# Designing a nanobody against diphthamide biosynthesis protein 3

How can a binder grip a surface that mixes negative charge with rings and exposed backbone? This site on diphthamide biosynthesis protein 3 poses that problem: its acidic side chains are costly to pull out of water, while the prolines and aromatic residues beside them invite close nonpolar packing. All structures and binding effects here are computed predictions, not measurements.

Target sequence: MNGSTNPCVGQMSIYHDEVEIEDFEYDEENDTYYYPCPCGDRFEISGTELKAGKDAAECPSCSLVVKVIYDIEKFRTEDKIKSEEESHPKSTSSAVVN

Starting nanobody: QVQLVESGGGLVQAGDSLRLSCAASGRTSSIVVMGWFRQAPGKERERVASIMVRFGATDYADSVKGRFTISRDNAKRTLYLQMNTLKPEDTAVYYCAAWNVRMEHYWGQGTQVTVSS

Predicted structure:
């Protein structure tokens, strides 16, 4: 018996819902996007994973997965801009960081 | 700025069913998950069931799987908990909860459910 996988369930088991990246909470220090999971934990996906084309944000505590809706080209461009900003923030932020 | 008002609690016999409702009002556009929690006397509040607001993915505590069903009417901004095959150990104050992407929670005042044997 091919007991553990079901074609109908497998499709739904991969992605439970779709969430636009703009609706995630971003943690800049860890470059990670979070979205609340009904299990009480959070779905996670890193900026590195998004640039690599991954669109599955997974919950570390359960089997739920959400599809991340994002424009990969904009995201790769944003990463280049963010990298340049971090090179300049001390000089470009009008000294506001003090 | 989110108000949650529960209703539908009461006293029932073991084996009976109840349907709880939670009306949400206020600034609900930031809410991404809603759920039901319960607290029995002398015990910690525990999550019973949760649902993602936009997409409907759910999660249930093991103790209620197969007996309780969470659902939501998006048009009415109302959360439901259908509780079937109730047991005395389901006796608790049931709270509606809602939370935003930052995991900040809003709570209702609670509704008592008492299941006699």
């Amino acid at each position: 018996m091919n007991g553990s996988t079901n074609p109908c369930v497998g499709q739904m088991s991969i992605y439970h819902d779709e969430v636009e990246i703009e609706d995630f909470e971003y943690d800049e220090e860890n470059d990670t996007y979070y979205y609340p999971c009904p299990c009480g934990d959070r779905f996670e996906i890193s900026g590195t994973e998004l640039k690599a084309g991954k669109d599955a944000a997974e919950c570390p505590s359960c089997s739920l997965v959400v599809k991340v809706i994002y424009d990969i080209e904009k995201f790769r461009t944003e990463d280049k801009i963010k990298s340049e900003e971090e090179s300049h923030p001390k000089s470009t932020s009008s000294a506001v960081v003090n | 700025q989110v108000q949650l008002v529960e209703s539908g609690g009461g006293l029932v016999q073991a084996g009976d069913s109840l349907r709880l409702s939670c009306a949400a009002s206020g600034r609900t556009s930031s809410i991404v998950v809603m759920g039901w929690f319960r607290q029995a006397p002398g015990k910690e509040r525990e999550r019973v069931a949760s649902i993602m607001v936009r997409f409907g993915a759910t999660d249930y505590a093991d103790s209620v799987k197969g007996r309780f069903t969470i659902s939501r009417d998006n048009a009415k901004r109302t959360l439901y908990l259908q509780m079937n095959t109730l047991k005395p150990e389901d006796t608790a104050v049931y709270y509606c909860a809602a939370w935003n992407v930052r995991m900040e929670h809003y709570w209702g005042q609670g509704t008592q459910v008492t299941v006699s044997s």

Numbering is sequential along each chain, not by an antibody scheme. Every mutation is in the binder, mostly in its recognition loops, CDR1 to CDR3. Each variant is built on and compared with the incumbent, the best design so far, which stays unless beaten.

## Ser50 to Gly

Ser50 in CDR2 rests on target Pro38 and hydrogen-bonds to its backbone. Does glycine gain or lose predicted affinity?

Result: Neither. Gly50 only grazes Pro38, but the binder shifts, bringing its Val33 against target Cys37 and Pro38, and its Met52 against target Val66. These contacts may offset the lost bond.

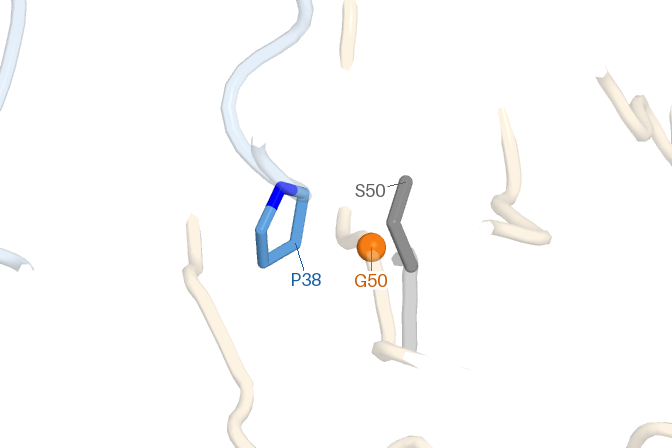
Ser50 to Gly beside target Pro38, with the old side chain gray, the new orange and target residues blue. Here and below, any dashes link polar atoms that lie close in one sampled model; the text goes by what most predictions agree on, which may be fewer bonds.

## Phe55 to Asn, Arg102 to Asn, Met103 to Ile

Phe55 in CDR2 lies against target Asp17 and Glu18. In CDR3, Arg102 forms a salt bridge with target Glu25, and Met103 contacts target Pro36 and Arg42. What binding outcome is expected?

Result: Likely much impaired, with no reliable placement on the target. Lost packing and lost charge are both plausible causes, but cannot be separated.

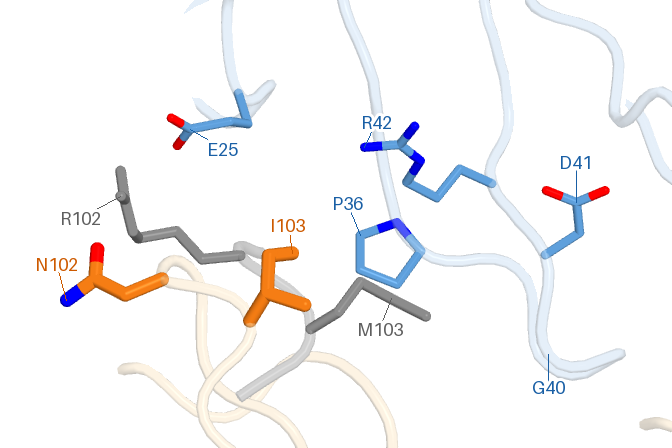
Met103 to Ile and Arg102 to Asn, overlaid on the earlier pose near target Glu25, Pro36 and Arg42.

## Ala57 to Ser

Ala57 in CDR2 hydrogen-bonds through its backbone to target Asp17. With serine here, would predicted binding strengthen?

Result: No, it would weaken. Ser57 loses that bond and only brushes target Asp17 and Pro38, so the hydroxyl apparently offers no replacement.

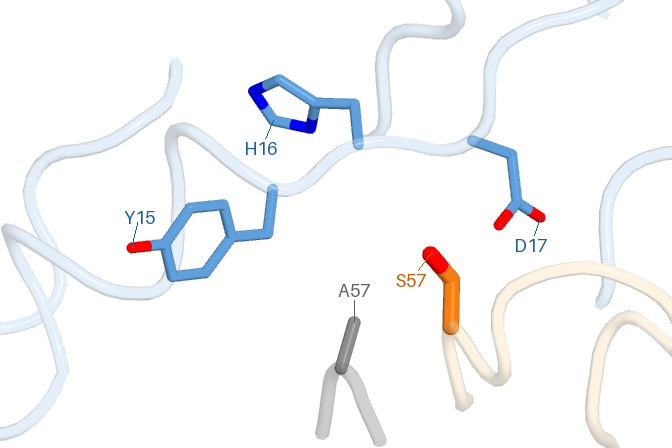
Ala57 to Ser near target Tyr15, His16 and Asp17.

## Ser50 to Tyr, Phe55 to Trp, Arg102 to Glu

These positions meet target Pro38, the Asp17–Glu18 pair and Glu25, respectively. Do two larger side chains and a charge reversal improve the binder?

Result: It appears not; predicted binding worsens sharply, and no dependable pose emerges. Crowding or repulsion from target Glu25 could each contribute.

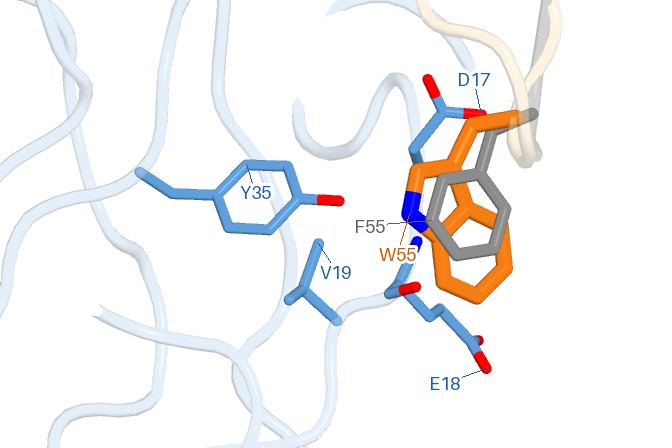
Phe55 to Trp, overlaid on the earlier pose near target Asp17, Glu18, Val19 and Tyr35.

## Phe55 to Tyr, Ala57 to Tyr, Val101 to Tyr

Phe55 and Ala57 flank target Asp17, while Val101 in CDR3 nestles among target Phe24, Glu25, Tyr35 and Pro36. Do three tyrosines raise or lower predicted affinity?

Result: They lower it greatly, leaving the docking uncertain. The rings at 57 and 101 may need too much room, though no mutation is isolated.

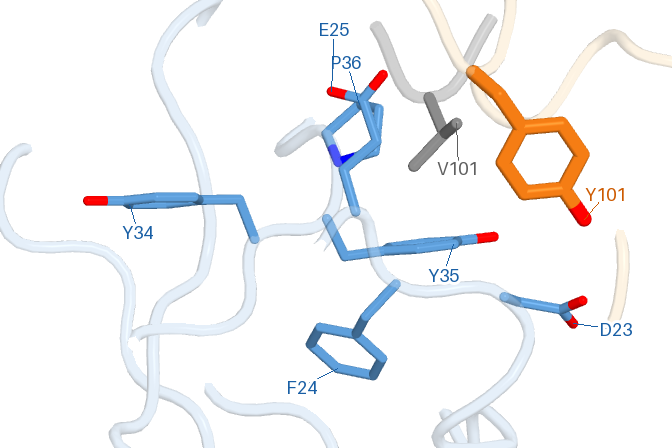
Val101 to Tyr among target Phe24, Glu25, Tyr35 and Pro36.

## Met103 to Tyr

Met103 in CDR3 packs against target Pro36 and Arg42. How should tyrosine compare?

Result: Binding is likely far poorer, with no trustworthy pose. A rigid ring probably cannot follow the surface as methionine does.

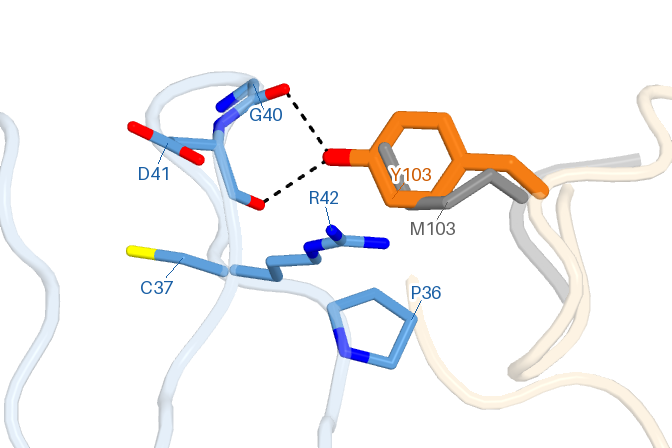
Met103 to Tyr near target Pro36 and Arg42.

## Phe55 to Met

Phe55 in CDR2 covers target Asp17 and Glu18. If the binder carried methionine instead, would modelled binding get stronger?

Result: Yes, and this variant becomes the incumbent. Met55 keeps both contacts, while binder Arg54 trades its salt bridge with target Asp23 for a hydrogen bond to the backbone of target Glu18. A flexible neighbor may let the loop settle better.

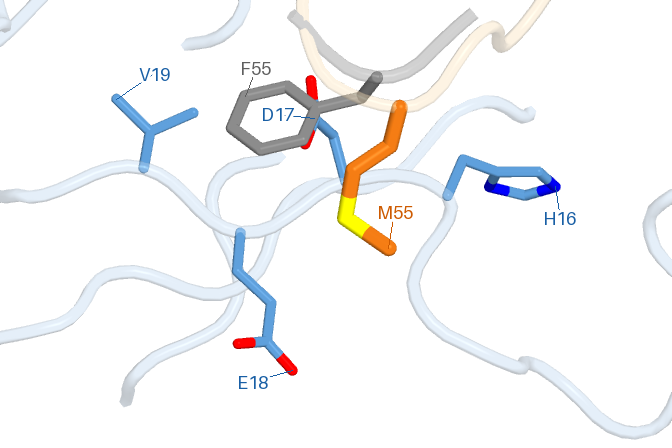
Phe55 to Met beside target Asp17 and Glu18.

## Arg102 to Phe

In the new incumbent, Arg102 of CDR3 leans on target Glu25 without a salt bridge. Is phenylalanine an improvement?

Result: Apparently not; predicted binding falls steeply. Phe102 still touches Glu25, but binder framework residue Arg47 loses its hydrogen bond to the backbone of target Pro38. Positive charge probably suits this acidic spot even without direct pairing.

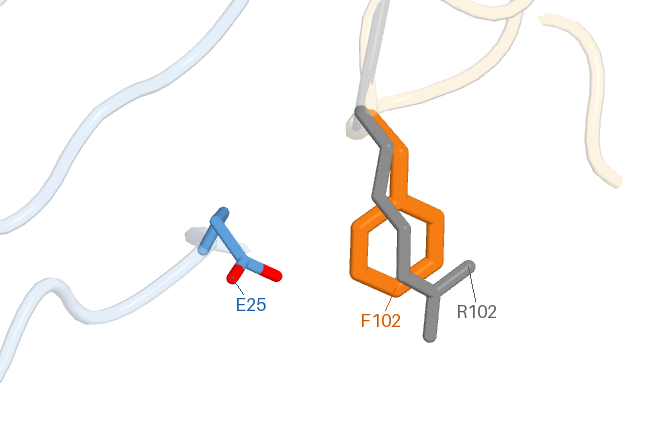
Arg102 to Phe beside target Glu25.

## Met52 to Phe

Met52 in CDR2 reaches among target Asp17, Tyr35, Pro38 and Phe43. Does phenylalanine gain or lose modelled affinity?

Result: It loses heavily, and the complex has no convincing arrangement. This hollow seems to need a slender, bendable side chain.

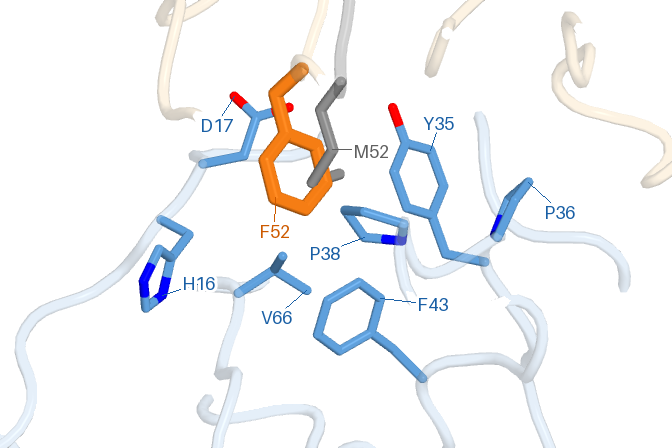
Met52 to Phe among target Asp17, Tyr35, Pro38 and Phe43.

## Arg54 to Ile

Arg54 in CDR2 hydrogen-bonds to the backbone of target Glu18. What is expected of isoleucine?

Result: Binding is likely severely impaired. Ile54 makes no lasting contact, and binder Arg47 loses its bond to target Pro38. Isoleucine presumably lacks the reach, donor group and charge this spot favors.

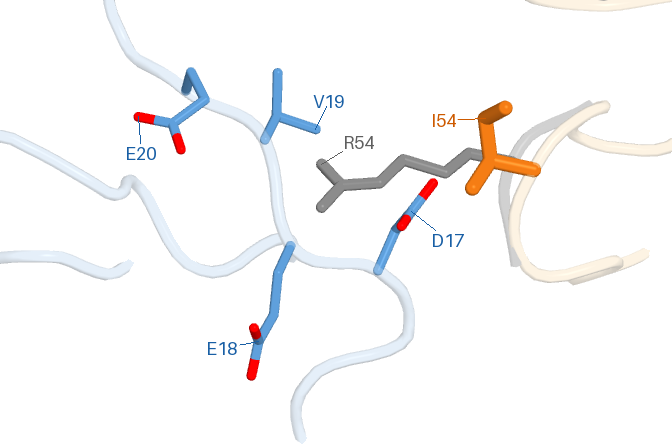
Arg54 to Ile near target Asp17, Glu18, Val19 and Glu20.

## Arg54 to Lys

With lysine replacing the same arginine at the backbone of target Glu18, would predicted binding get stronger?

Result: No, it would stay about the same. Lys54 keeps the hydrogen bond, suggesting that either long, positive side chain serves. Binder Arg47 again loses its bond to target Pro38, so that loss alone is unlikely to explain the earlier declines.

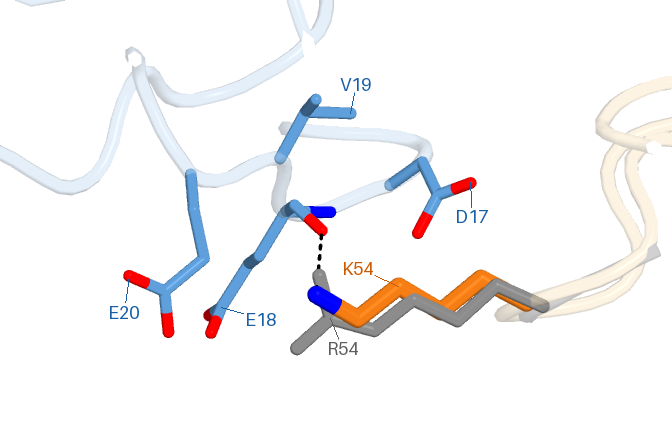
Arg54 to Lys near target Asp17, Glu18, Val19 and Glu20.

## Val33 to Pro

Val33 in CDR1 sits against target Pro36 and Pro38. Does proline improve the binder?

Result: It appears not; modelled binding worsens. Pro33 retains only Pro36. Binder Met52 also loses target Asp17 and Phe43, and binder Trp99 loses Pro36, suggesting that proline disturbs the surrounding packing.

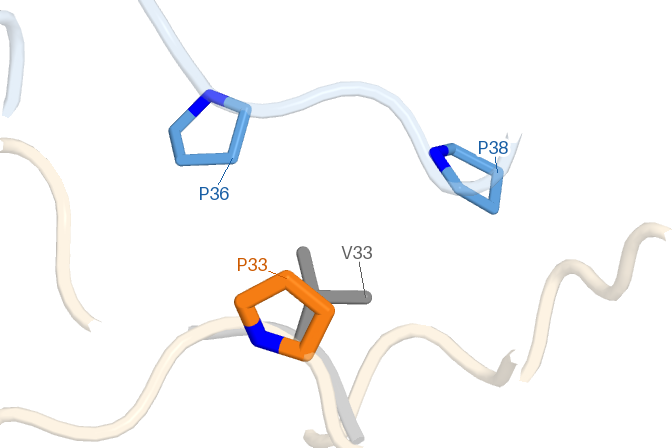
Val33 to Pro beside target Pro36 and Pro38.

## Ser50 to Lys

Ser50 in CDR2 still hydrogen-bonds to the backbone of target Pro38. Does lysine gain or lose predicted affinity?

Result: It loses a great deal, with no credible pose. Since glycine is tolerated, the likely trouble is fitting a long, charged chain into a tight space.

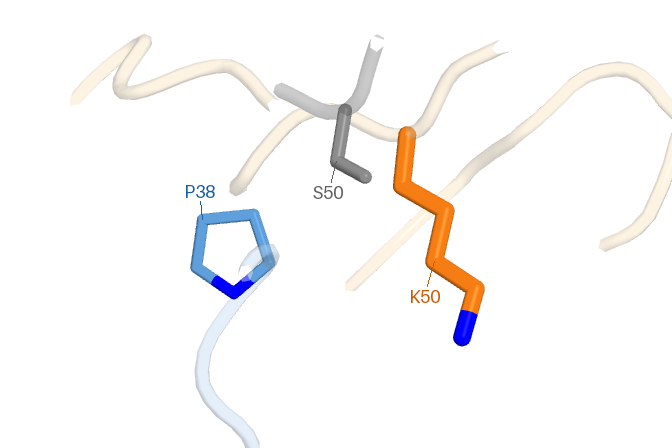
Ser50 to Lys beside target Pro38.

## Asp59 to Tyr

Asp59 in CDR2 contacts target Pro38 and Cys39. What binding outcome is expected with tyrosine?

Result: Likely improved, making this the incumbent. Tyr59 touches the same residues, although binder Arg47 and Arg54 lose their bonds to the target backbone. A ring probably suits this nonpolar patch better than a carboxylate, and the acidic target faces one less negative charge.

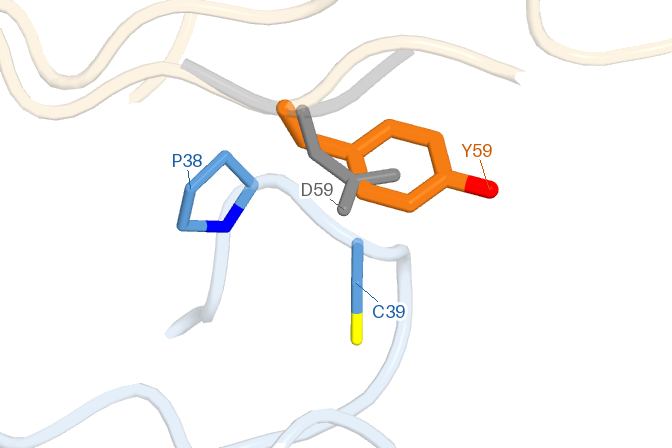
Asp59 to Tyr beside target Pro38 and Cys39.

## Ala57 to Asn

Ala57 in CDR2 now rests against target His16. Would asparagine strengthen predicted binding?

Result: No, it would remain similar. Asn57 skims target Asp17 and Pro38, while binder Met55 picks up target Val19, perhaps an even exchange.

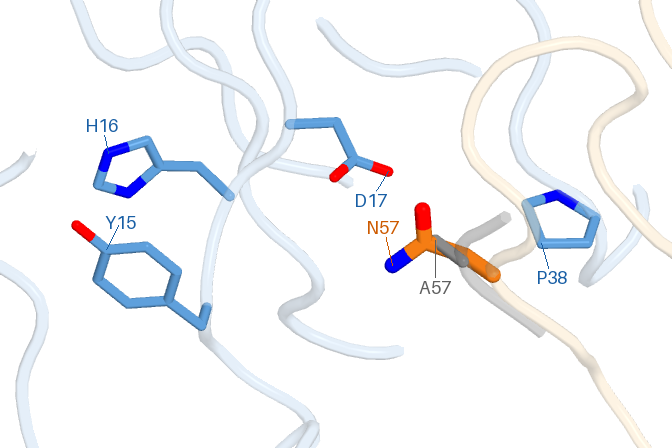
Ala57 to Asn near target His16, Asp17 and Pro38.

## Ser50 to Gln, Tyr59 to Phe, Val101 to Ile

Ser50 bonds to target Pro38, Tyr59 covers target Pro38 and Cys39, and Val101 meets target Phe24, Glu25, Tyr35 and Pro36. Does this combination improve the binder?

Result: It appears not; predicted binding is far weaker and the pose unresolved. Crowding at 50 would echo the lysine result, but the other mutations could also be responsible.

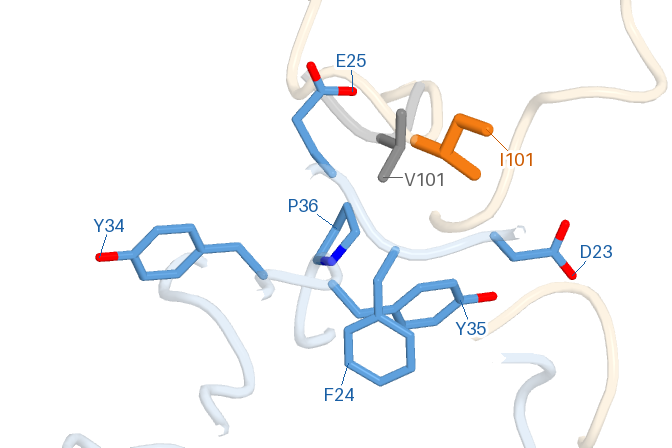
Val101 to Ile among target Phe24, Glu25, Tyr35 and Pro36.

## Val32 to Ile, Met55 to Phe, Ala57 to Asn

Val32 in CDR1 touches target Tyr35 and Pro36. In CDR2, Met55 touches target Asp17 and Ala57 touches target His16. Does the trio gain or lose predicted affinity?

Result: It gains, becoming the incumbent. Ile32 keeps both partners, Phe55 spans target Asp17, Glu18 and Val19, and Asn57 hydrogen-bonds to Asp17. Binder Arg54 regains the backbone of Glu18, while binder Val101 loses Tyr35. Asn57 alone changes little and methionine earlier beats Phe55, so the gain may come from Ile32 or from cooperation among the mutations.

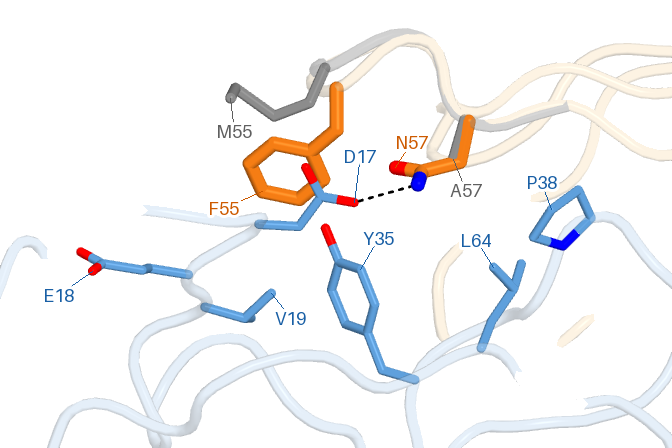
Met55 to Phe and Ala57 to Asn near target Asp17, Glu18 and Val19, with the old binder overlaid on the new pose.

## What this target wants

That variant is the best overall, with a confidently modelled interface and far better predicted binding than the start. It carries Val32 to Ile, Ala57 to Asn and Asp59 to Tyr; position 55 is phenylalanine again.

Final nanobody: QVQLVESGGGLVQAGDSLRLSCAASGRTSSIIVMGWFRQAPGKERERVASIMVRFGNTYYADSVKGRFTISRDNAKRTLYLQMNTLKPEDTAVYYCAAWNVRMEHYWGQGTQVTVSS

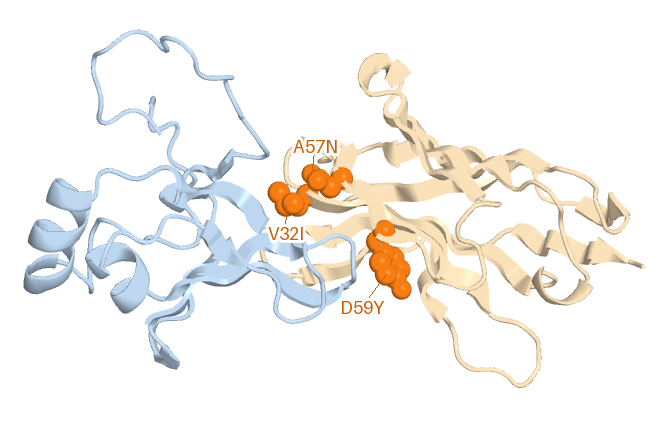
The final complex, with the target pale blue, the binder pale orange and side chains differing from the start as orange spheres.

The predictions favor nonpolar packing around the target's Tyr35–Cys39 stretch. Binder Ile32, Val33, Trp99, Val101 and Met103 surround target Pro36, while Met52 and Tyr59 cover Pro38. Binder Ser50 and Arg47 hydrogen-bond to the backbone of target Pro38 and Cys39, respectively.

Along the acidic edge, they favor arginine or lysine at binder position 54, near target Glu18 and Asp23, and arginine at 102, against target Glu25. Position 55 takes methionine or phenylalanine depending on its surroundings, and Asn57 can bond to target Asp17.

They favor keeping 50 small, keeping methionine rather than a ring at 52 and 103, and choosing tyrosine over aspartate at 59. They argue against proline at 33, serine at 57, and nonpolar replacements for the positive charges at 54 and 102.